# Changing a minibinder against a bacterial antibiotic biosynthesis monooxygenase

Target sequence: MIVRTWIGRAPQENADAYVSFLEGKVFKDIRDINGYHGAYVLRRLINGNNDVEFLVITFWKSMEAIHKFAGDDPTVAIVEDEARALLSTFDEHVKHYDVLYSPGSIKK

Starting binder, 69 residues: SSSSISLDDRYVTIDFSDDSLRIYVINASGEKPFSDEEFAAAMLEALEEGADPEEAAVRAVAELFRRAS

Backbone model:
Amino acid sequence: MIVRTWIGRAPQENADAYVSFLEGKVFKDIRDINGYHGAYVLRRLINGNNDVEFLVITFWKSMEAIHKFAGDDPTVAIVEDEARALLSTFDEHVKHYDVLYSPGSIKK
Amino acid sequence: SSSSISLDDRYVTIDFSDDSLRIYVINASGEKPFSDEEFAAAMLEALEEGADPEEAAVRAVAELFRRAS
């Protein structure tokens, strides 16, 4: 089982629109992929900034399933033009965590 | 300070110390073997142990999938 993580930031005025884009487009496209196990979108206010930080996490059976979503290089983030218009910053690359044993290996 | 978890139609809120984290429940049709409330509770436990939000989320998922296996 693999956890795929991505971080982006949006101005507060764009935050609700970004969540709606994720719900109505991104996760609508992903939900039928064999080996997709679910997602959460975490939102928090960044102190001292007008920006809201989003952590998007998705759960997958295997890297093979992730390739169906992400293509040949699954570490490259898929950031649609509509998302780029709403975000102030975002990760160009994603992280994959192989969920085997020991949370300590994740901290590195 | 106190910790709490509250549920809305669209999201779960975790209040922890002076911070508030909003978890949007998106695409509940996935094949995960745990509830959104279970995820929030496991995540809060990791936050209380000093994990940052990304680490807490990954640990919560790992723990809950392990319990289900």

The site spans the target's sheet and neighbouring helices and loops. The binder's third strand pairs with the target strand carrying Val41 and Arg43, beside the target's helical Val19, Glu23 and Phe27. The binder's two helices cover the sheet around target Tyr40, Leu42, Phe59 and Tyr97.

All structures and binding outcomes here are computed, not measured. Each design changes binder residues in the template, the best design up to that point.

## Design 1: leucine 21 to isoleucine, lysine 32 to leucine, aspartate 36 to alanine

This design is predicted to bind much better and becomes the template. On the pairing strand, Ile21 keeps the contact with target Arg44 and adds Leu42. Loop residue 32 moves from target Tyr40 to Phe59, while Ala36, in the first helix, gives up a hydrogen bond to Tyr40. Replacing charges with nonpolar groups probably suits this hydrophobic face, though no change is tested alone.

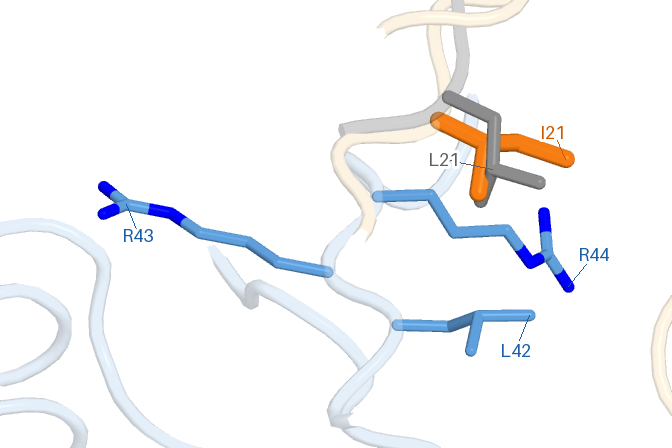
Leucine 21 to isoleucine beside target Leu42, Arg43 and Arg44, with the old side chain gray, the new one orange and the target blue. Here and below, any dashes link polar atoms that lie close in one sampled model; a bond that most other predictions lack is treated as absent in the text.

## Design 2: asparagine 27 to serine, proline 53 to arginine, glutamate 54 to arginine

Together these are predicted to weaken binding greatly. Ser27 loses the loop's hydrogen bond to target Tyr36. In the second helix, the arginines form salt bridges with target Glu53 and Asp91, but also sit near Arg44 and Lys95, formerly the partner of binder Glu54. Repulsion may outweigh the new pairs.

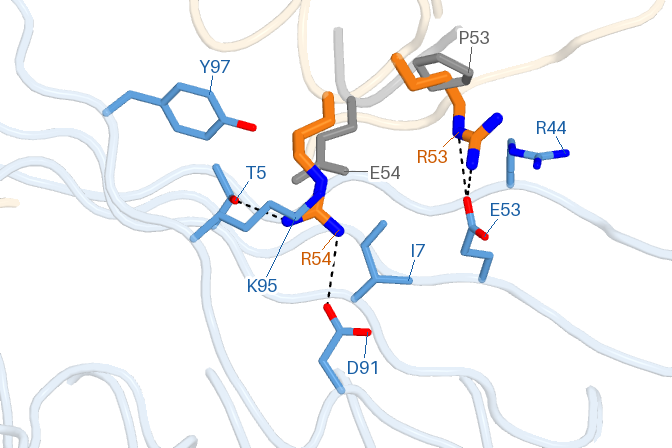
The arginines introduced at 53 and 54 among target Arg44, Glu53, Asp91 and Lys95.

## Design 3: asparagine 27 to methionine, glutamate 31 to aspartate

The pair is predicted to be harmful. Met27 cannot replace asparagine's hydrogen bond to target Tyr36 and only grazes nearby residues. The shorter Asp31 hardly reaches target His37. Both changes appear to loosen the loop's hold.

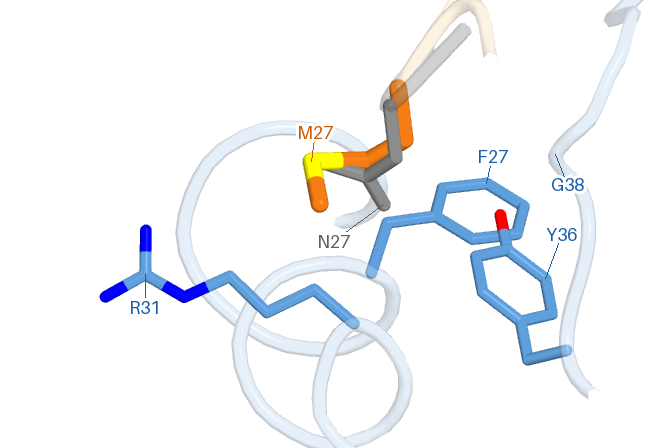
Asparagine 27 to methionine near target Phe27, Arg31 and Tyr36.

## Design 4: arginine 22 to methionine, alanine 57 to isoleucine, alanine 62 to serine

The result is predicted to bind much worse. Met22 removes a like charge beside target Arg43, and Ile57 reaches target Leu42, Leu55 and Ile57. However, Ser62 largely loses target Val99, and binder Phe39 and Phe65 lose Leu42 and Leu100 respectively. Extra bulk at 57 may unseat the helices.

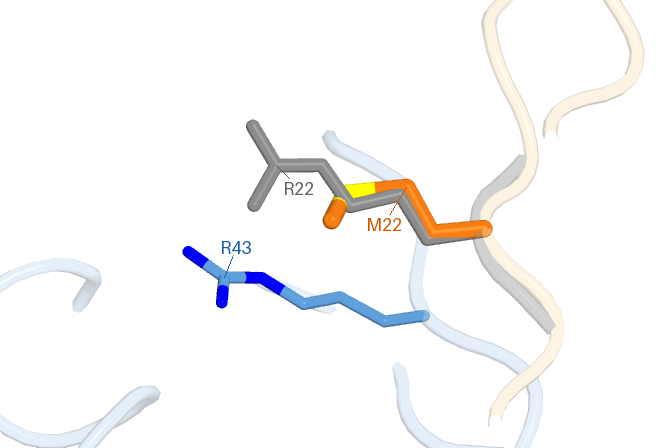
Arginine 22 to methionine beside target Arg43.

## Design 5: arginine 22 to glutamate, isoleucine 23 to valine, isoleucine 26 to glutamate, alanine 36 to proline

These changes are predicted to weaken binding. Glu22 gains a salt bridge with target Arg43, while Val23 and Pro36 keep their predecessors' contacts. Glu26 loses target Glu23 and Val41, and binder Asn27 lets go of Tyr36. A carboxylate between a hydrophobic patch and the acidic Glu23 is a plausible liability.

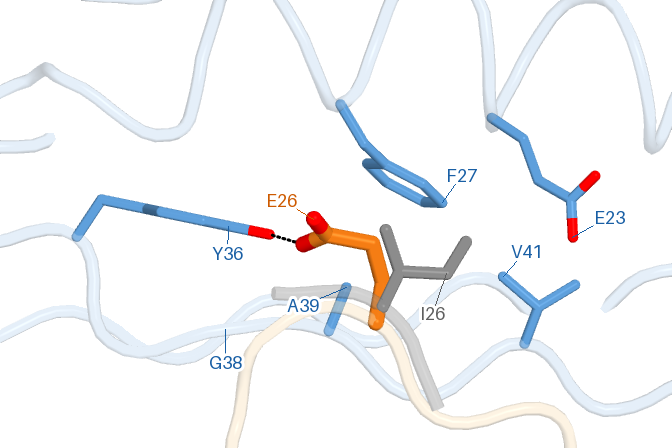
Isoleucine 26 to glutamate near target Glu23, Phe27 and Val41.

## Design 6: asparagine 27 to methionine, phenylalanine 39 to tyrosine

This combination is predicted to be very harmful. Met27 again forfeits the bond to target Tyr36. In the first helix, Tyr39 retains target Tyr40 but loses Leu42, perhaps because its hydroxyl fits poorly there. The second helix also loses target Val99 and Leu100, though it gains Tyr101.

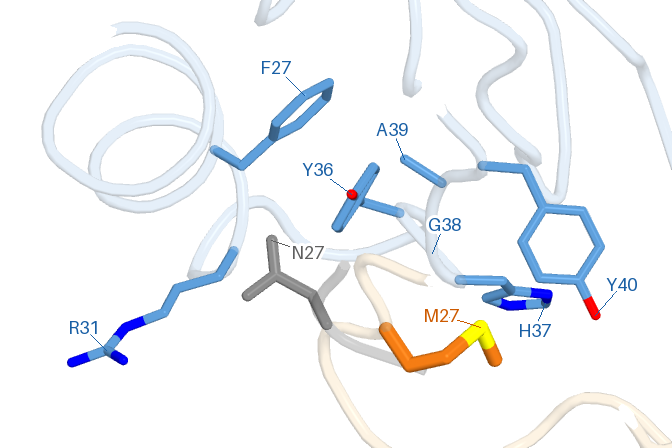
Asparagine 27 to methionine along target Tyr36 to Tyr40.

## Design 7: isoleucine 23 to serine, glutamate 31 to tryptophan, phenylalanine 39 to leucine

Here the binder is predicted to bind much worse. Ile23 and Phe39 each span target Tyr40 and Leu42; Ser23 keeps only Leu42, and Leu39 only Tyr40. Trp31 simply maintains the contact with target His37. The smaller side chains probably underfill the interface, and the second helix slips off target Val3 and Val99.

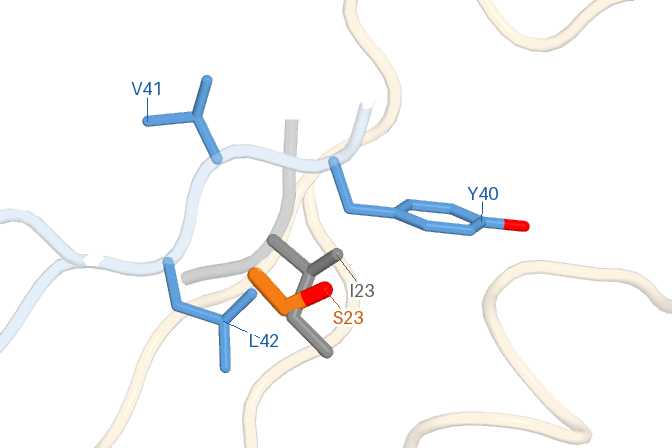
Isoleucine 23 to serine over target Tyr40, Val41 and Leu42.

## Design 8: arginine 10 to proline, serine 20 to threonine, isoleucine 21 to leucine, phenylalanine 34 to tyrosine

The set is predicted to weaken binding sharply. Pro10 removes a loop's salt bridge with target Glu23, Leu21 loses target Leu42, and Tyr34 loses target Phe59. Thr20 remains marginal, like the serine. The binder's hydrogen bond to Tyr36 also disappears, so the cost may be spread widely.

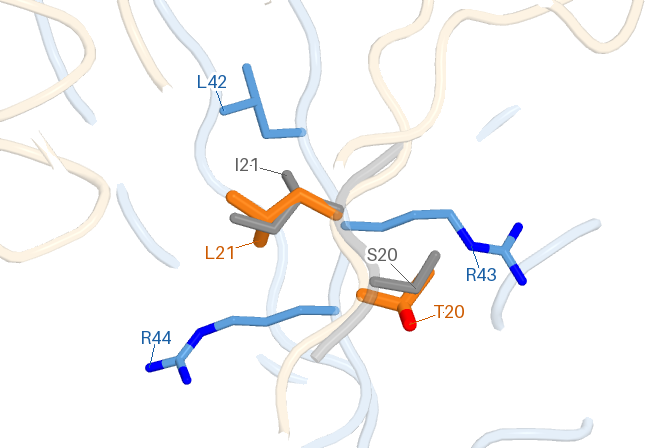
Isoleucine 21 to leucine and serine 20 to threonine beside target Leu42, Arg43 and Arg44.

## Design 9: isoleucine 23 to threonine, isoleucine 26 to glycine, phenylalanine 34 to methionine, valine 58 to isoleucine

This design is predicted to bind far worse, and its position on the target is too uncertain to assign contacts. In the template, these positions touch target residues including Leu42, Phe27, Phe59 and Tyr97 respectively. Threonine and glycine strip nonpolar surface from the pairing strand, a possible cause.

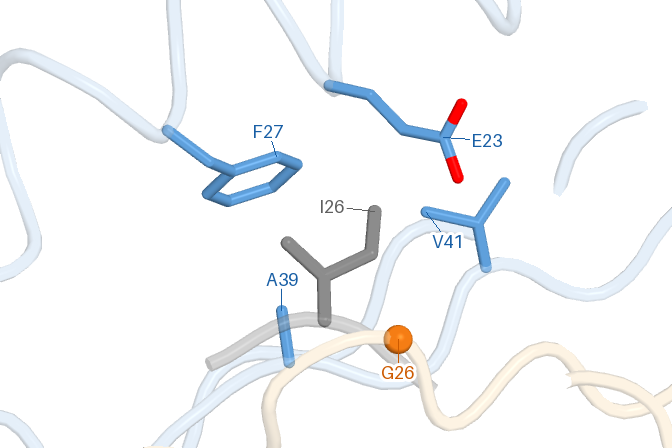
Isoleucine 26 to glycine, overlaid on the template's pose, near target Glu23, Phe27 and Val41.

## Design 10: arginine 22 to aspartate, isoleucine 26 to phenylalanine

The two changes are predicted to strengthen binding, and both enter the template. Asp22 keeps the backbone hydrogen bond with target Arg43 and removes the like charge, without forming a salt bridge. Phe26 meets the same target Glu23, Phe27 and Val41 as isoleucine does, and keeps the backbone bond to Ala39. Less repulsion, a ring that fills the patch better, or both could account for the gain.

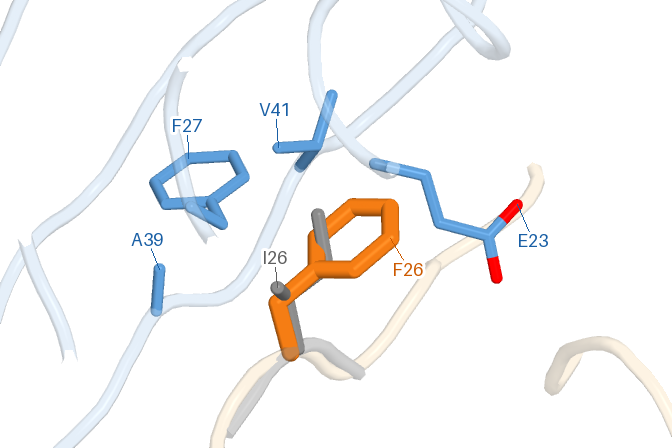
Isoleucine 26 to phenylalanine against target Glu23, Phe27 and Val41.

## Design 11: tyrosine 24 to arginine, glutamate 31 to alanine, methionine 43 to histidine

These substitutions are predicted to be strongly harmful. Arg24 gains a salt bridge with target Glu23 but loses tyrosine's packing against Val19 and Arg43 and its hydrogen bond to Arg43. Ala31 and His43 still touch target His37 and Leu42 respectively. The ion pair seems a poor substitute for the ring.

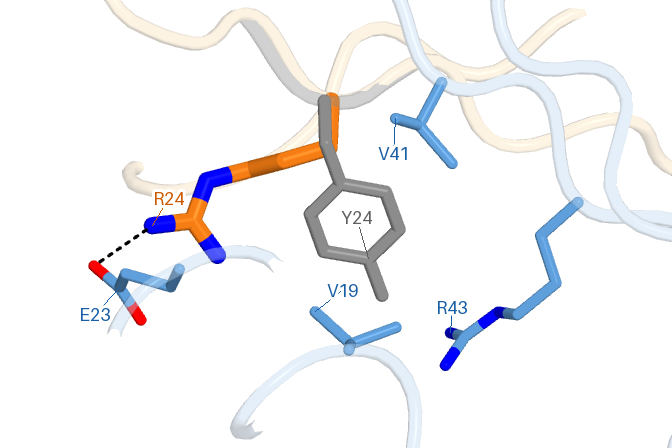
Tyrosine 24 to arginine among target Val19, Glu23 and Arg43.

## Design 12: serine 29 to lysine, alanine 36 to methionine, alanine 57 to valine, phenylalanine 65 to histidine

With these, the binder is predicted to bind much worse. Lys29 leaves target His37, Met36 stays peripheral, and His65 trades target Leu100 for Tyr101. Val57 reaches target Ile57, but binder Phe39 and Met43 both lose Leu42. As in design 4, a larger residue at 57 may push its neighbours off the sheet.

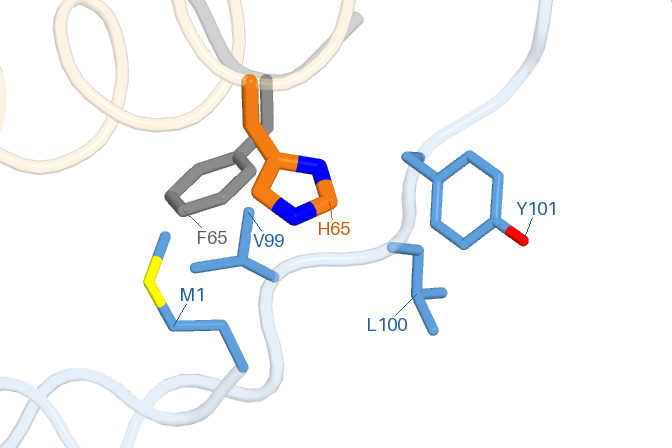
Phenylalanine 65 to histidine near target Met1, Val99, Leu100 and Tyr101.

## Design 13: tyrosine 24 to leucine, phenylalanine 26 to valine, phenylalanine 34 to tyrosine

The trio is predicted to weaken binding substantially. Backbone pairing survives, but Leu24 loses target Val19 and Arg43, and Val26 loses Glu23 and Val41. Tyr34 stays on target Tyr40, while binder Asn27 detaches from Tyr36. Strand pairing apparently needs support from large side chains.

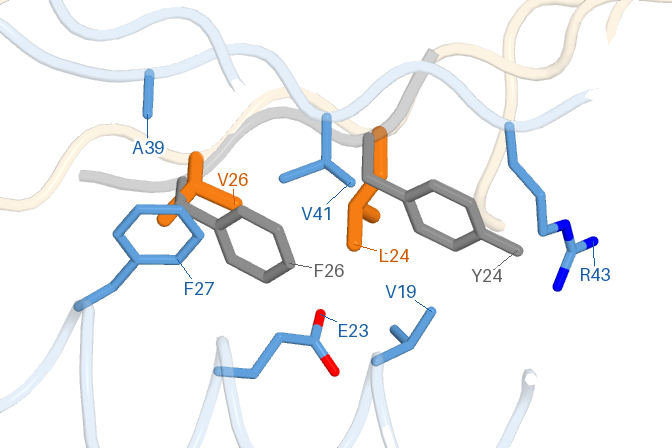
Phenylalanine 26 to valine and tyrosine 24 to leucine beside target Val19, Glu23, Phe27 and Arg43.

## Design 14: serine 6 to threonine, glutamate 31 to arginine, valine 61 to isoleucine, phenylalanine 65 to tyrosine

This group is predicted to be helpful and forms the new template. Arg31 in the binder keeps target His37 and adds hydrogen bonds to the backbone of target Arg31 and Tyr36. In the second helix, Ile61 adds target Val3 and Tyr65 adds Phe59, both keeping their earlier partners. Thr6 makes no lasting contact. A better anchored loop and fuller hydrophobic packing may both contribute.

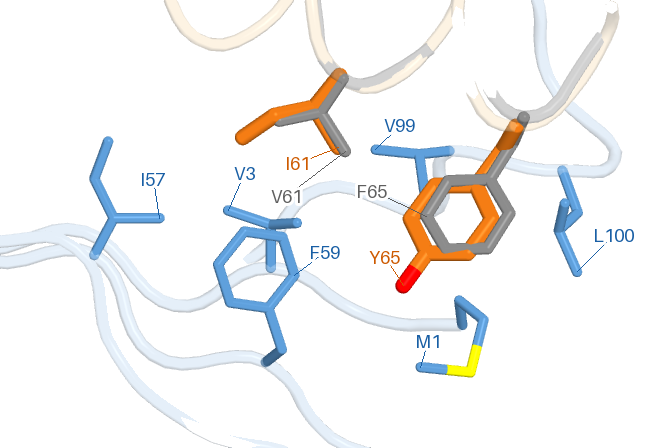
Phenylalanine 65 to tyrosine and valine 61 to isoleucine over target Met1, Val3, Phe59 and Val99.

## Design 15: serine 20 to glutamine, phenylalanine 26 to leucine, alanine 28 to phenylalanine, phenylalanine 34 to tyrosine

The design is predicted to bind far worse. Gln20 adds a backbone bond to target Leu45, Leu26 keeps phenylalanine's partners, and Phe28 reaches target Phe27 and Arg31. Yet binder Asn27 loses target Arg31 and Tyr36, and Tyr34 loses Phe59. The new ring at 28 may displace the loop, although Asn27 also lets go in the other designs with Tyr34.

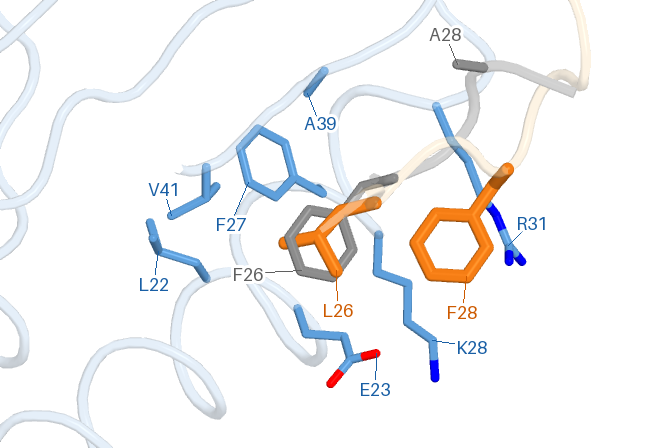
Phenylalanine 26 to leucine and alanine 28 to phenylalanine near target Glu23, Phe27 and Arg31.

## Design 16: serine 20 to proline, serine 29 to glutamate, proline 53 to valine

These changes are predicted to be harmless, leaving binding about the same, and the template stands. Position 20 still only brushes target Arg43 and Arg44, position 29 remains clear of the target, and Val53 rests against Arg44 as proline does. These edge positions appear tolerant.

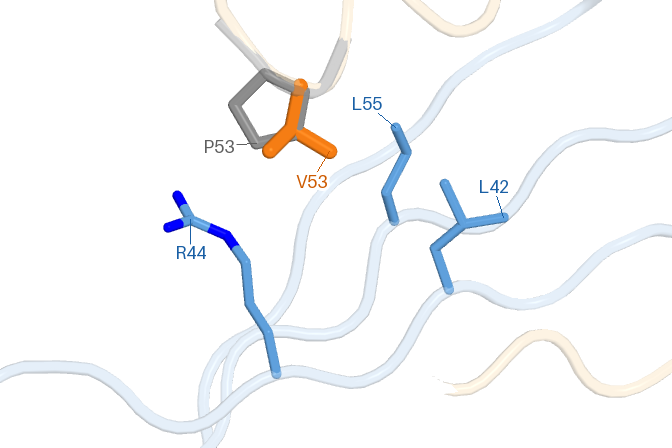
Proline 53 to valine near target Leu42, Arg44 and Leu55.

## The resulting binder

Design 14, which includes the changes from designs 1 and 10, is the best overall. It has a confidently modelled interface and is predicted to bind much better than the start.

Final sequence: SSSSITLDDRYVTIDFSDDSIDIYVFNASGRLPFSAEEFAAAMLEALEEGADPEEAAVRAIAELYRRAS

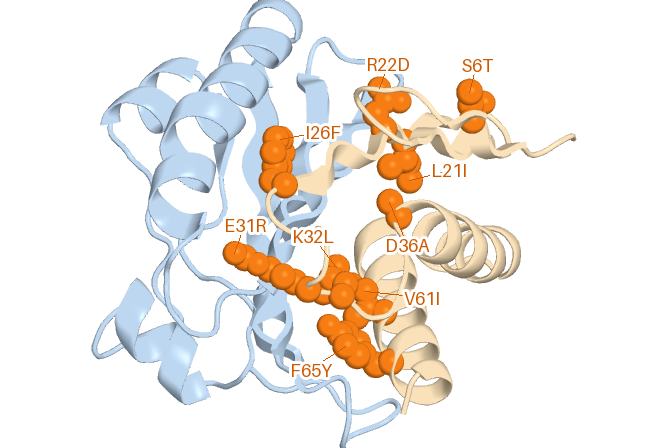
The whole complex, with the target pale blue, the binder pale orange and side chains that differ from the start as orange spheres.

## What this target wants

The predictions favor a binder strand paired with target Ala39, Val41 and Arg43. On one face, isoleucines at 21 and 23 cover target Leu42; on the other, aromatic Tyr24 and Phe26 meet target Val19 and Phe27. Aspartate is preferred to arginine at 22, beside target Arg43.

In the following loop, they favor hydrogen bonding from Asn27 and Arg31 around target Tyr36, with nonpolar Leu32 and Phe34 over target Tyr40 and Phe59. In the helices, Phe39 and Met43 cover target Leu42, acidic Glu54 pairs with Lys95, and Ile61, a small Ala62 and Tyr65 fill the patch around Val99.

Designs tend to fare worse with smaller or polar side chains at binder positions 23 and 26, no ring at 24, no asparagine at 27, tyrosine at 34 or 39, extra bulk at 57, or arginines at 53 and 54. Every change is tested alongside others, so these preferences remain inferences. Overall, the predictions favor preserving hydrophobic packing and loop hydrogen bonds over trading them for new salt bridges.